Antibody Fv against a YbaB/EbfC family DNA-binding protein: design notes

Target, a YbaB/EbfC family DNA-binding protein from Mycobacteriales (possibly one domain of it): MTEPAHFAGAAVSRSGLISVETTETGLPLSISVDPSELGRDPEQLARDIVRLCRQAANRAKLMRRAALTEVGVGEDIMKRLGLPTADAVALQEAAEEDEIGYDPGSWLRTAYE

Starting design, an antibody Fv with heavy chain H: and light chain L:, each numbered sequentially as shown: VH: EVQLVESGGGLIQPGGSLRLSCAASGLRIQIYDMHWVRQAPGKGLEWVSVLQVLGSTYYADSVKGRFTISRNNSKNTLYLQMNSLRAEDTAIYYCARLQGVPGHSWGQGTLVTVSS VL: DIQMTQSPSSVSASVGDRVTITCRASQGIDNRLAWYQQKPGKAPQLLIYAASRLQSGVPPRFSGSGSGTDFTLTITSLQPEDFASYYCQQYYSRTSYTFGGGTKVEIK

The predicted pose of the binder on its target:
Amino acid sequence: MTEPAHFAGAAVSRSGLISVETTETGLPLSISVDPSELGRDPEQLARDIVRLCRQAANRAKLMRRAALTEVGVGEDIMKRLGLPTADAVALQEAAEEDEIGYDPGSWLRTAYE
Amino acid sequence: EVQLVESGGGLIQPGGSLRLSCAASGLRIQIYDMHWVRQAPGKGLEWVSVLQVLGSTYYADSVKGRFTISRNNSKNTLYLQMNSLRAEDTAIYYCARLQGVPGHSWGQGTLVTVSS
Amino acid sequence: DIQMTQSPSSVSASVGDRVTITCRASQGIDNRLAWYQQKPGKAPQLLIYAASRLQSGVPPRFSGSGSGTDFTLTITSLQPEDFASYYCQQYYSRTSYTFGGGTKVEIK
Repeated sequence: MTEPAHFAGAAVSRSGLISVETTETGLPLSISVDPSELGRDPEQLARDIVRLCRQAANRAKLMRRAALTEVGVGEDIMKRLGLPTADAVALQEAAEEDEIGYDPGSWLRTAYE
Repeated sequence: EVQLVESGGGLIQPGGSLRLSCAASGLRIQIYDMHWVRQAPGKGLEWVSVLQVLGSTYYADSVKGRFTISRNNSKNTLYLQMNSLRAEDTAIYYCARLQGVPGHSWGQGTLVTVSS
Repeated sequence: DIQMTQSPSSVSASVGDRVTITCRASQGIDNRLAWYQQKPGKAPQLLIYAASRLQSGVPPRFSGSGSGTDFTLTITSLQPEDFASYYCQQYYSRTSYTFGGGTKVEIK
């Protein structure tokens, strides 16, 4: 198996209007934002971009985990390297979706908690 | 340049099995949700299945329990295992990336014919 | 699953005509709606995403509108290369990506 020099992950907003790709440390490799997003509340747009970068970084760590699994690295070493499991990433992403759109008075966040 | 190339289609009797492959280049399929979409002769597009980045799989009701989507990351290849095939499964099968901006991509399709 | 009802099923038109195709979702899908063009023997091609945003390389005679449940694709001066089938597709659900039934645009 040939490993890449570094691992990348990607995440896309639910509308598809924001896409990011990052390294496993969250360094952006690309960010694509449809112009219609620029008319939004800048603070909410910024929060969405940060959330997507965090999701992409965690997904990149899963790519590293998959590569290490293929060469026989055990779970004890994975834990020491801080590589999350797919289940842990899925739980974190679900929690982040529950927080989407929160502001004072919003019912959406309460419904998802 | 992104290319998705399907293979494995053919003629099969009802009740049989086939495995379709989709070899990707210019796109790392393990970092995007990947789909199968089919089109029966003379009919519209029907979504079949998605394999999400995190490993979860979902299927259209018409194929649930009979089809299994999977991938091999080292070969950059998506698969559709089709079991208990029926005449109504006859279609051109496309693999696709269907997420929004950027990068929708479709293969050219592979024909599966299920008949006696 | 979210049902996508597309109409008309076919339309006969001449070069230069304005063509309007509609798509209705069985529940609100915000703007998470794509339009595809498919020519005979070819794979579908994305025209419009997010209900109204043109994919790169798509001519400006194509436009999309709508939000929630009702969506429209308009071609404002039909060209010979536009005779094809058109499909709407929702991507609001992350677990089911249903298509409309399609609209065949034919030469009158």

Every structure and every outcome on this page is a model's prediction; none has been measured.

1. Grafting H:L54R, H:G100S, L:A50L and L:R53K onto the incumbent, here the starting design, is predicted to loosen its grip on the target by a large margin. In the incumbent, H:L54 (CDR-H2) rests against target V89 and A90, and H:G100 (CDR-H3) only grazes target G16. On the light chain, L:A50 (CDR-L2) sits against target L17, while L:R53 (CDR-L2) forms a salt bridge with target D34 and leans on target S36. The model finds no placement it trusts for the candidate, so its new contacts can't be read. Arginine at H:54 probably costs something, since it brings charge to a nonpolar patch, but four mutations arrive together and none can be blamed alone. The starting design remains the incumbent.

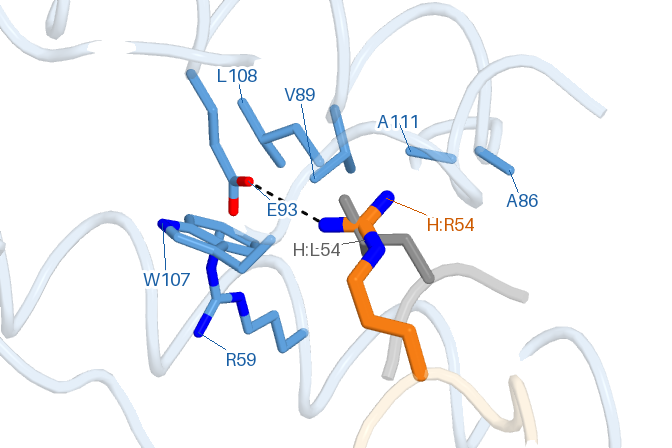
Close-up of H:L54R near target R59, V89 and E93, with the old side chain in gray, the new one in orange and target residues in blue. The close-ups each come from a single predicted structure, whose polar contacts are dashed; the discussion ignores those that don't recur across predictions.

2. Binding to the target after H:I31H and L:R32F: improved, as the model predicts it. H:I31 (CDR-H1) touches only target M63. H:H31 keeps that contact, adds target A8 and A10, and its side chain hydrogen-bonds to the backbone of A8. L:R32 (CDR-L1) hydrogen-bonds to the backbone of target R14, but also places like charge beside it. L:F32 gives up the bond and still covers target R14 and S15. The binder shifts a little, and H:Y32 gains target V12. Relief of the arginine-arginine repulsion may contribute, though the two mutations aren't separated. Both carry forward in the new incumbent.

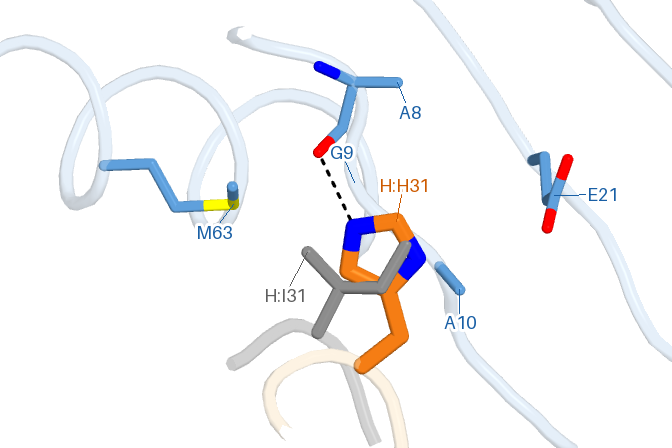
Close-up of H:I31H with target A8, G9, A10, E21 and M63.

3. Predicted change in binding for H:R97S with L:R53L: a decrease. H:R97 (CDR-H3) makes only marginal contact with target V12, and serine there makes none that lasts. L:R53, which in this incumbent leans on target S36, becomes a leucine that covers both L17 and S36. The pose moves, and H:Y32 no longer rests on target A10. The extra light-chain contact evidently doesn't make up for the rest, but the contacts don't show which mutation is responsible. The incumbent stands.

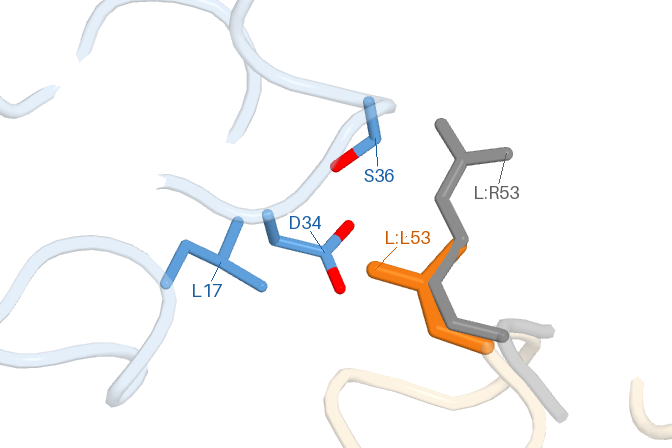
Close-up of L:R53L with target L17, D34 and S36.

4. Grafting L:Y92R and L:R94L onto the incumbent is predicted to loosen its grip on the target. Both positions are in CDR-L3. L:Y92 hydrogen-bonds to target R14 through its own backbone, and L:R92 keeps that bond. L:R94 has no lasting contact in this incumbent, whereas L:L94 settles against target R14. On paper nothing is lost and one contact is gained, so the contact list doesn't explain the result. One possible cost is the new positive charge that L:R92 brings close to target R14. The incumbent is unchanged.

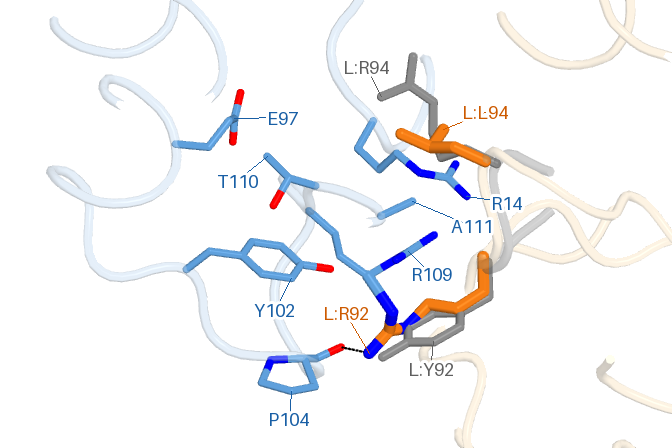
Close-up of L:Y92R and L:R94L with target R14, E97 and Y102.

5. Binding to the target after H:H31W and H:Y32S: much reduced, by prediction. These neighbors in CDR-H1 both work hard in the incumbent. H:H31 touches target A8, A10 and M63 and hydrogen-bonds to the backbone of A8, while H:Y32 covers target A10 and V12 and hydrogen-bonds to E21. The model can't place the candidate reliably, so the fate of these contacts is unknown. Serine is probably too small to cover what the tyrosine ring covers, but the tryptophan may matter just as much. Neither mutation is kept.

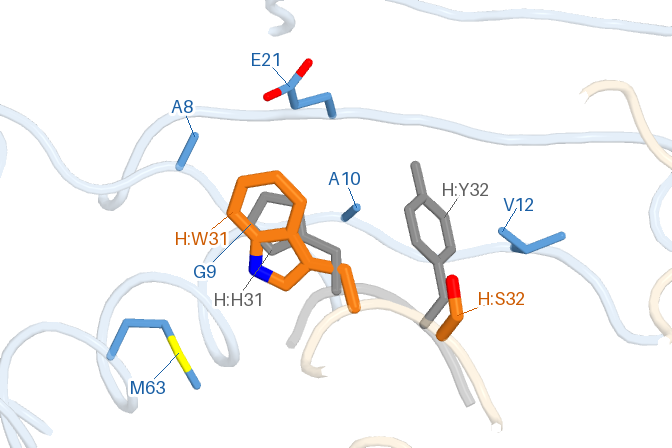
Close-up of H:H31W and H:Y32S with target A8, A10, V12, E21 and M63.

6. Predicted change in binding for H:Y32K with L:R53H: a large decrease. H:Y32 rests on target A10 and V12 and hydrogen-bonds to E21; L:R53 leans on target S36. Again there is no trustworthy placement of the new side chains. A lysine might have been expected to suit the acidic E21, so charge alone is a poor guide here. A plausible reason is the loss of the aromatic ring over A10 and V12, with the share of L:R53H unresolved. The incumbent stays.

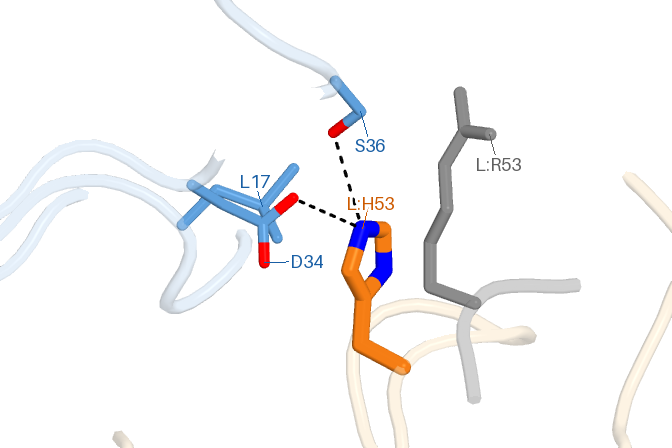
Close-up of L:R53H with target L17, D34 and S36.

7. Grafting H:R28G, H:Y32W, H:R97T and H:P102I onto the incumbent is predicted to loosen its grip on the target. H:W32 keeps only a slight touch on target V12, losing A10 and the hydrogen bond to E21. H:R28 (CDR-H1) has no lasting contact before or after, and H:T97 drops the faint contact that H:R97 has with V12. In CDR-H3, H:I102 gains target S19, where H:P102 merely brushes S32. Elsewhere, H:H31 loses its hold on target A8, and H:V101 loses its backbone pairing with G16. Tryptophan is aromatic too, so a ring alone may not be enough at H:32, although four mutations are mixed here. None is adopted.

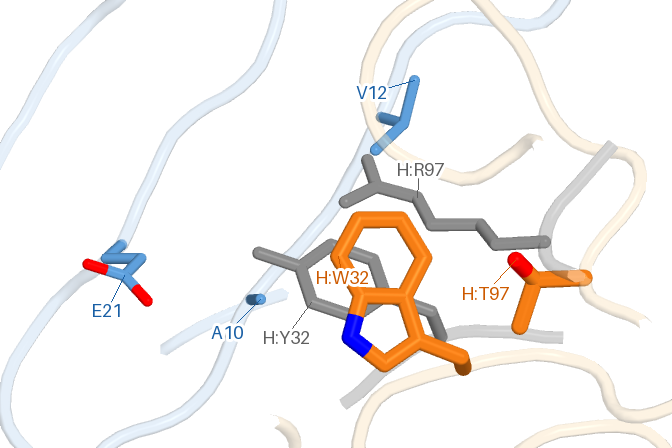
Close-up of H:Y32W and H:R97T with target A10, V12 and E21.

8. Binding to the target after H:Q99G and L:R53F: reduced, by prediction. H:Q99 (CDR-H3) lightly touches target S13, R14 and G16; glycine, with no side chain to reach out, keeps none of this. L:F53 covers target L17 as well as S36. The pose shifts, so that H:L54 picks up target E93 while H:Y32 leaves A10 and H:V101 loses its backbone pairing with G16. The losses around CDR-H3 may outweigh the gains, but the pair isn't separated. The incumbent holds.

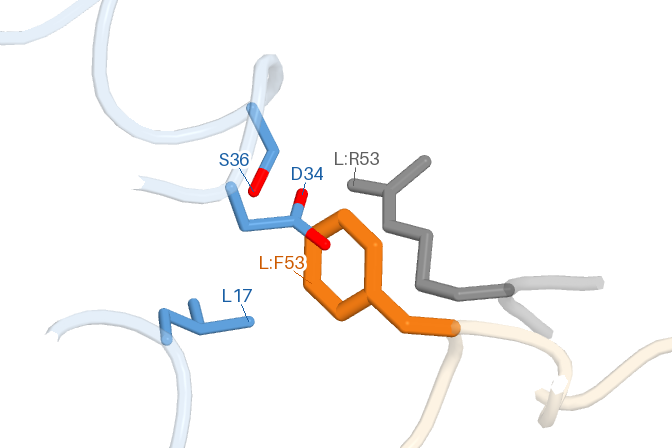
Close-up of L:R53F with target L17, D34 and S36.

9. Predicted change in binding for H:R28T, H:G55E, L:F32R and L:R53N: a decrease. H:28 and H:55 (CDR-H2) have no lasting contact with either residue. L:R32 stays on target R14 but loses S15, and L:N53 hydrogen-bonds to target D34 and S36 where the arginine only leaned on S36. The likeliest cost is at L:32, where arginine again sits beside the like-charged R14. That remains an inference, since the mutations come together and the pose shifts. The incumbent keeps L:F32.

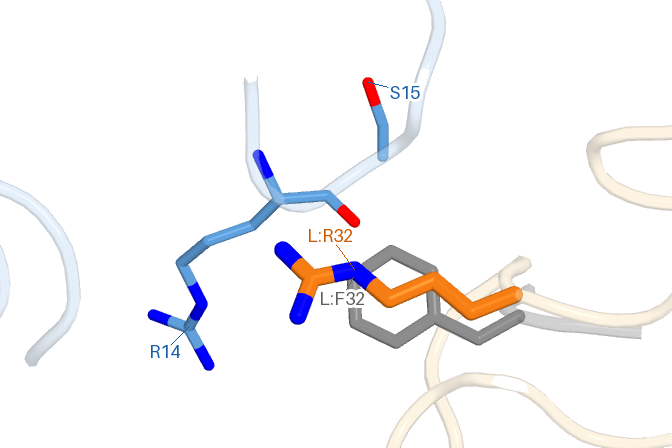
Close-up of L:F32R with target R14 and S15.

10. Grafting H:Q99K and L:R53N onto the incumbent is predicted to improve its grip on the target. H:Q99 has only light contact, whereas H:K99 rests on target V12 and G16 and its side chain hydrogen-bonds to the backbone of R14. L:N53 hydrogen-bonds to target S36. Nearby, H:V101 exchanges its backbone pairing with G16 for a backbone hydrogen bond to S19 and contact with S32. The longer lysine probably helps by reaching the R14 backbone, though L:R53N may share the credit. Both mutations join the incumbent.

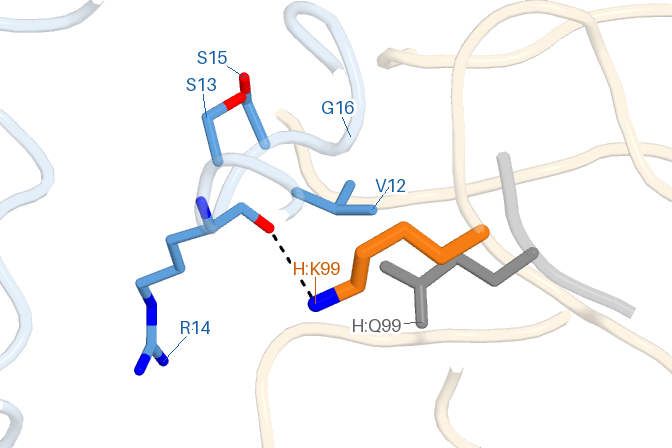
Close-up of H:Q99K with target V12, S13, R14, S15 and G16.

11. Binding to the target after H:Y58F, H:G103S, H:H104Y and L:Y91R: improved, by prediction. None of the four new residues makes lasting contact with the target. H:58 (CDR-H2), H:103 and H:104 (both CDR-H3) had none before either, and L:Y91 (CDR-L3) only grazed target R14 and S15. H:K99 even loses its contact with V12. The contacts therefore don't explain the gain, and nothing separates the mutations. All four are carried forward.

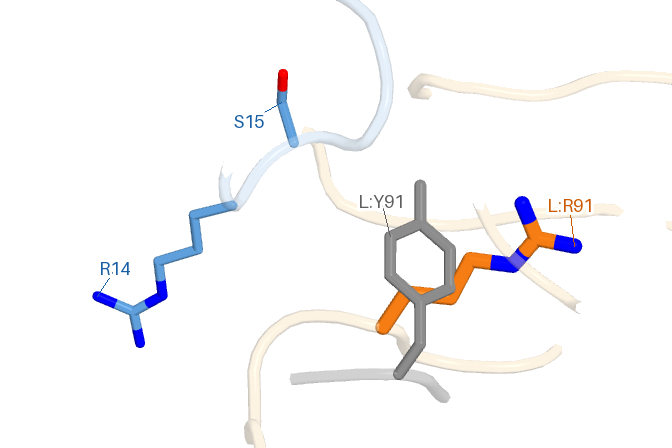
Close-up of L:Y91R with target R14 and S15.

12. Predicted change in binding for H:L54D with H:G100F: a large decrease. H:L54 now covers target V89, A90 and E93, and H:G100 slightly touches V12, G16 and S19. The candidate has no placement worth reading. Aspartate probably suits this spot badly, being charged beside nonpolar residues and like-charged with E93. The bulk of H:F100 could also contribute. The incumbent stands.

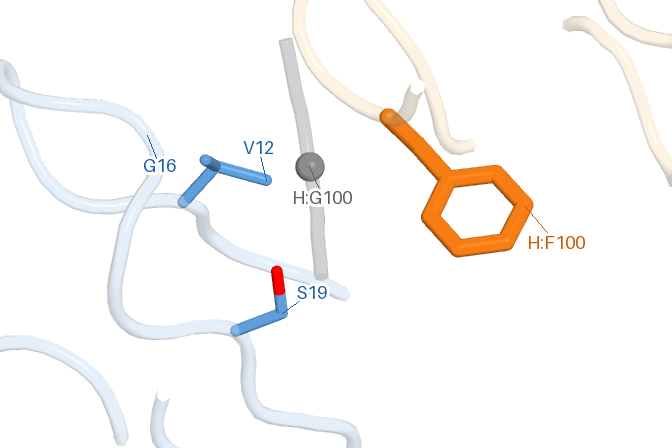
Close-up of H:G100F with target V12, G16 and S19, the variant laid onto the earlier design's pose.

13. Grafting H:H31I and L:F32R onto the incumbent is predicted to loosen its grip on the target by a large margin. These restore the starting residues at both positions. H:I31 keeps target A10 and M63 but loses A8 and the hydrogen bond to its backbone, which isoleucine's side chain can't make. L:R32 is left with marginal contact to R14 and S15. H:Y32 regains A10 and E21, yet H:K99 loses G16 and L:Y92 no longer rests on R14. The two reversions aren't separated, and neither is kept.

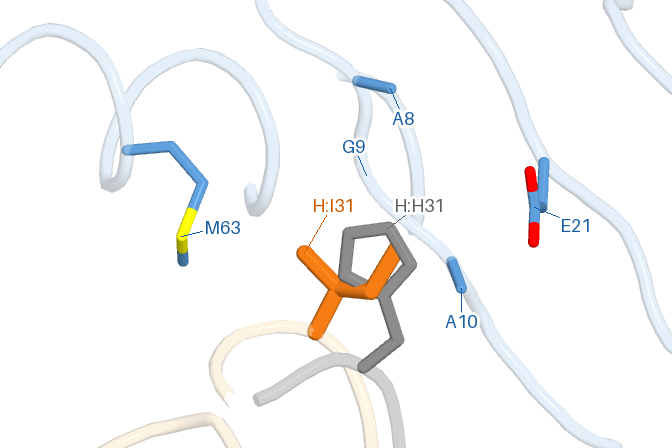
Close-up of H:H31I with target A8, G9, A10, E21 and M63.

14. Binding to the target after H:L54S and L:R94E: much reduced, by prediction. H:S54 has no lasting contact, so target V89, A90 and E93 are all given up. In this incumbent L:R94 forms a salt bridge with target E97; L:E94 forms one with R14 instead. The pose shifts, H:H31 gains G9 and L:Y92 loses its contact with R14. Since one salt bridge replaces another, the small, polar serine may be the greater cost, but that isn't isolated. The incumbent remains.

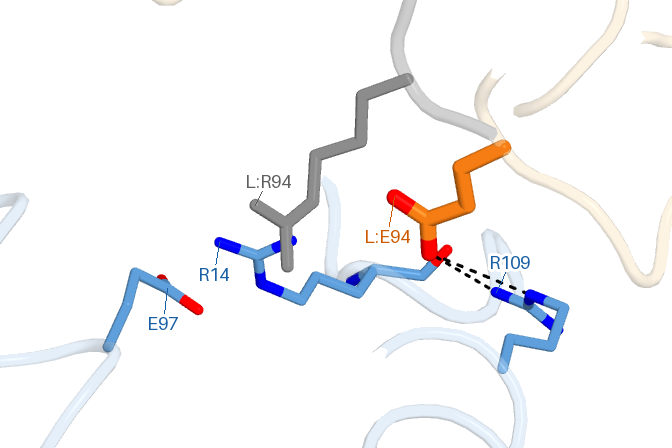
Close-up of L:R94E with target R14, E97 and R109.

15. Predicted change in binding for H:L54R with L:Y92S: a large decrease. H:R54 keeps target E93, its opposite charge, but loses V89 and A90. L:S92 loses both the backbone hydrogen bond to R14 and the contact with it. H:H31 also gives up A8, gaining only G9. Attraction to E93 apparently can't replace the nonpolar contact, although the loss at L:92 is mixed in. Neither mutation is adopted.

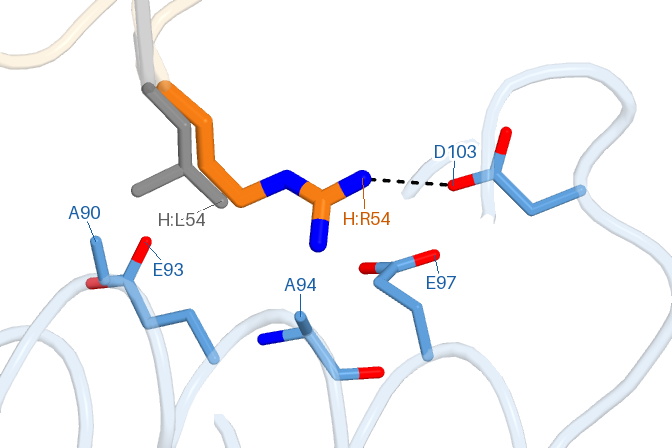
Close-up of H:L54R with target A90, E93 and E97, the old binder laid onto the new pose.

16. Grafting H:H31D, H:K99V, H:G100R and H:P102S onto the incumbent is predicted to loosen its grip on the target by a large margin. At stake are the contacts of H:H31 with A8, A10 and M63, the bond from H:K99 to the R14 backbone, and the light touches of H:G100 and H:P102. No reliable placement emerges. Valine's side chain can't hydrogen-bond as lysine's does, which is one likely cost among several. The incumbent is retained.

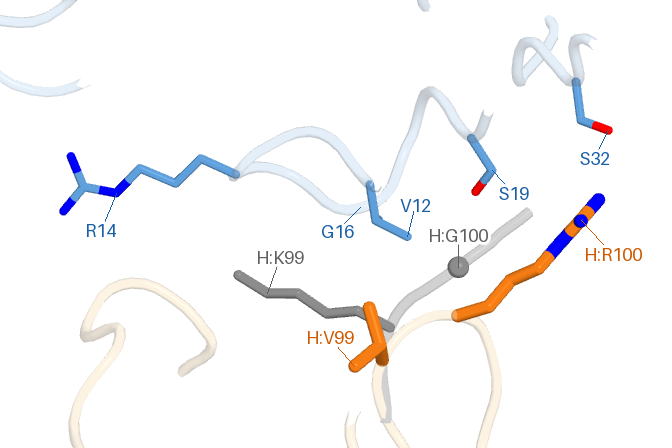
Close-up of H:G100R and H:K99V with target V12, R14, G16, S19 and S32, the variant laid onto the earlier design's pose.

The best design overall is the incumbent set by candidate 11, predicted to bind far better than the start. It carries H:I31H, H:Y58F, H:Q99K, H:G103S, H:H104Y, L:R32F, L:R53N and L:Y91R: VH: EVQLVESGGGLIQPGGSLRLSCAASGLRIQHYDMHWVRQAPGKGLEWVSVLQVLGSTFYADSVKGRFTISRNNSKNTLYLQMNSLRAEDTAIYYCARLKGVPSYSWGQGTLVTVSS VL: DIQMTQSPSSVSASVGDRVTITCRASQGIDNFLAWYQQKPGKAPQLLIYAASNLQSGVPPRFSGSGSGTDFTLTITSLQPEDFASYYCQQRYSRTSYTFGGGTKVEIK

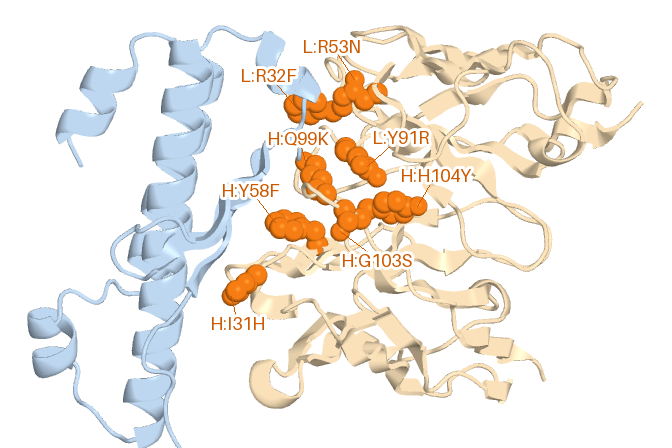
The whole final complex, target pale blue and binder pale orange, with side chains that differ from the start as orange spheres.

What this target wants from a binder, as far as the predictions go, is a nonpolar side chain at H:54, against V89 and A90. Arginine, aspartate and serine all fare much worse there, though always alongside other mutations. At H:31 they favor histidine, which reaches A8, A10 and M63; isoleucine, tryptophan and aspartate do worse in combination. H:32 appears to need tyrosine specifically, since serine, lysine and even tryptophan accompany losses.

In CDR-H3, lysine at H:99 is favored for its bond to the R14 backbone, over glycine or valine. H:100 is best left as glycine, as every candidate that replaces it falls far behind, never on its own.

On the light chain, the predictions favor an uncharged aromatic at L:32 beside R14, and tyrosine at L:92. Arginine at L:94 can pair with E97, and both replacements tried there come with losses. Asparagine at L:53 appears in one better and one worse candidate, so its support is weaker. The things to avoid are positive charge crowding R14 and polar or charged groups facing V89 and A90. The gain from candidate 11 is a reminder that some predicted improvements have no visible cause at the interface.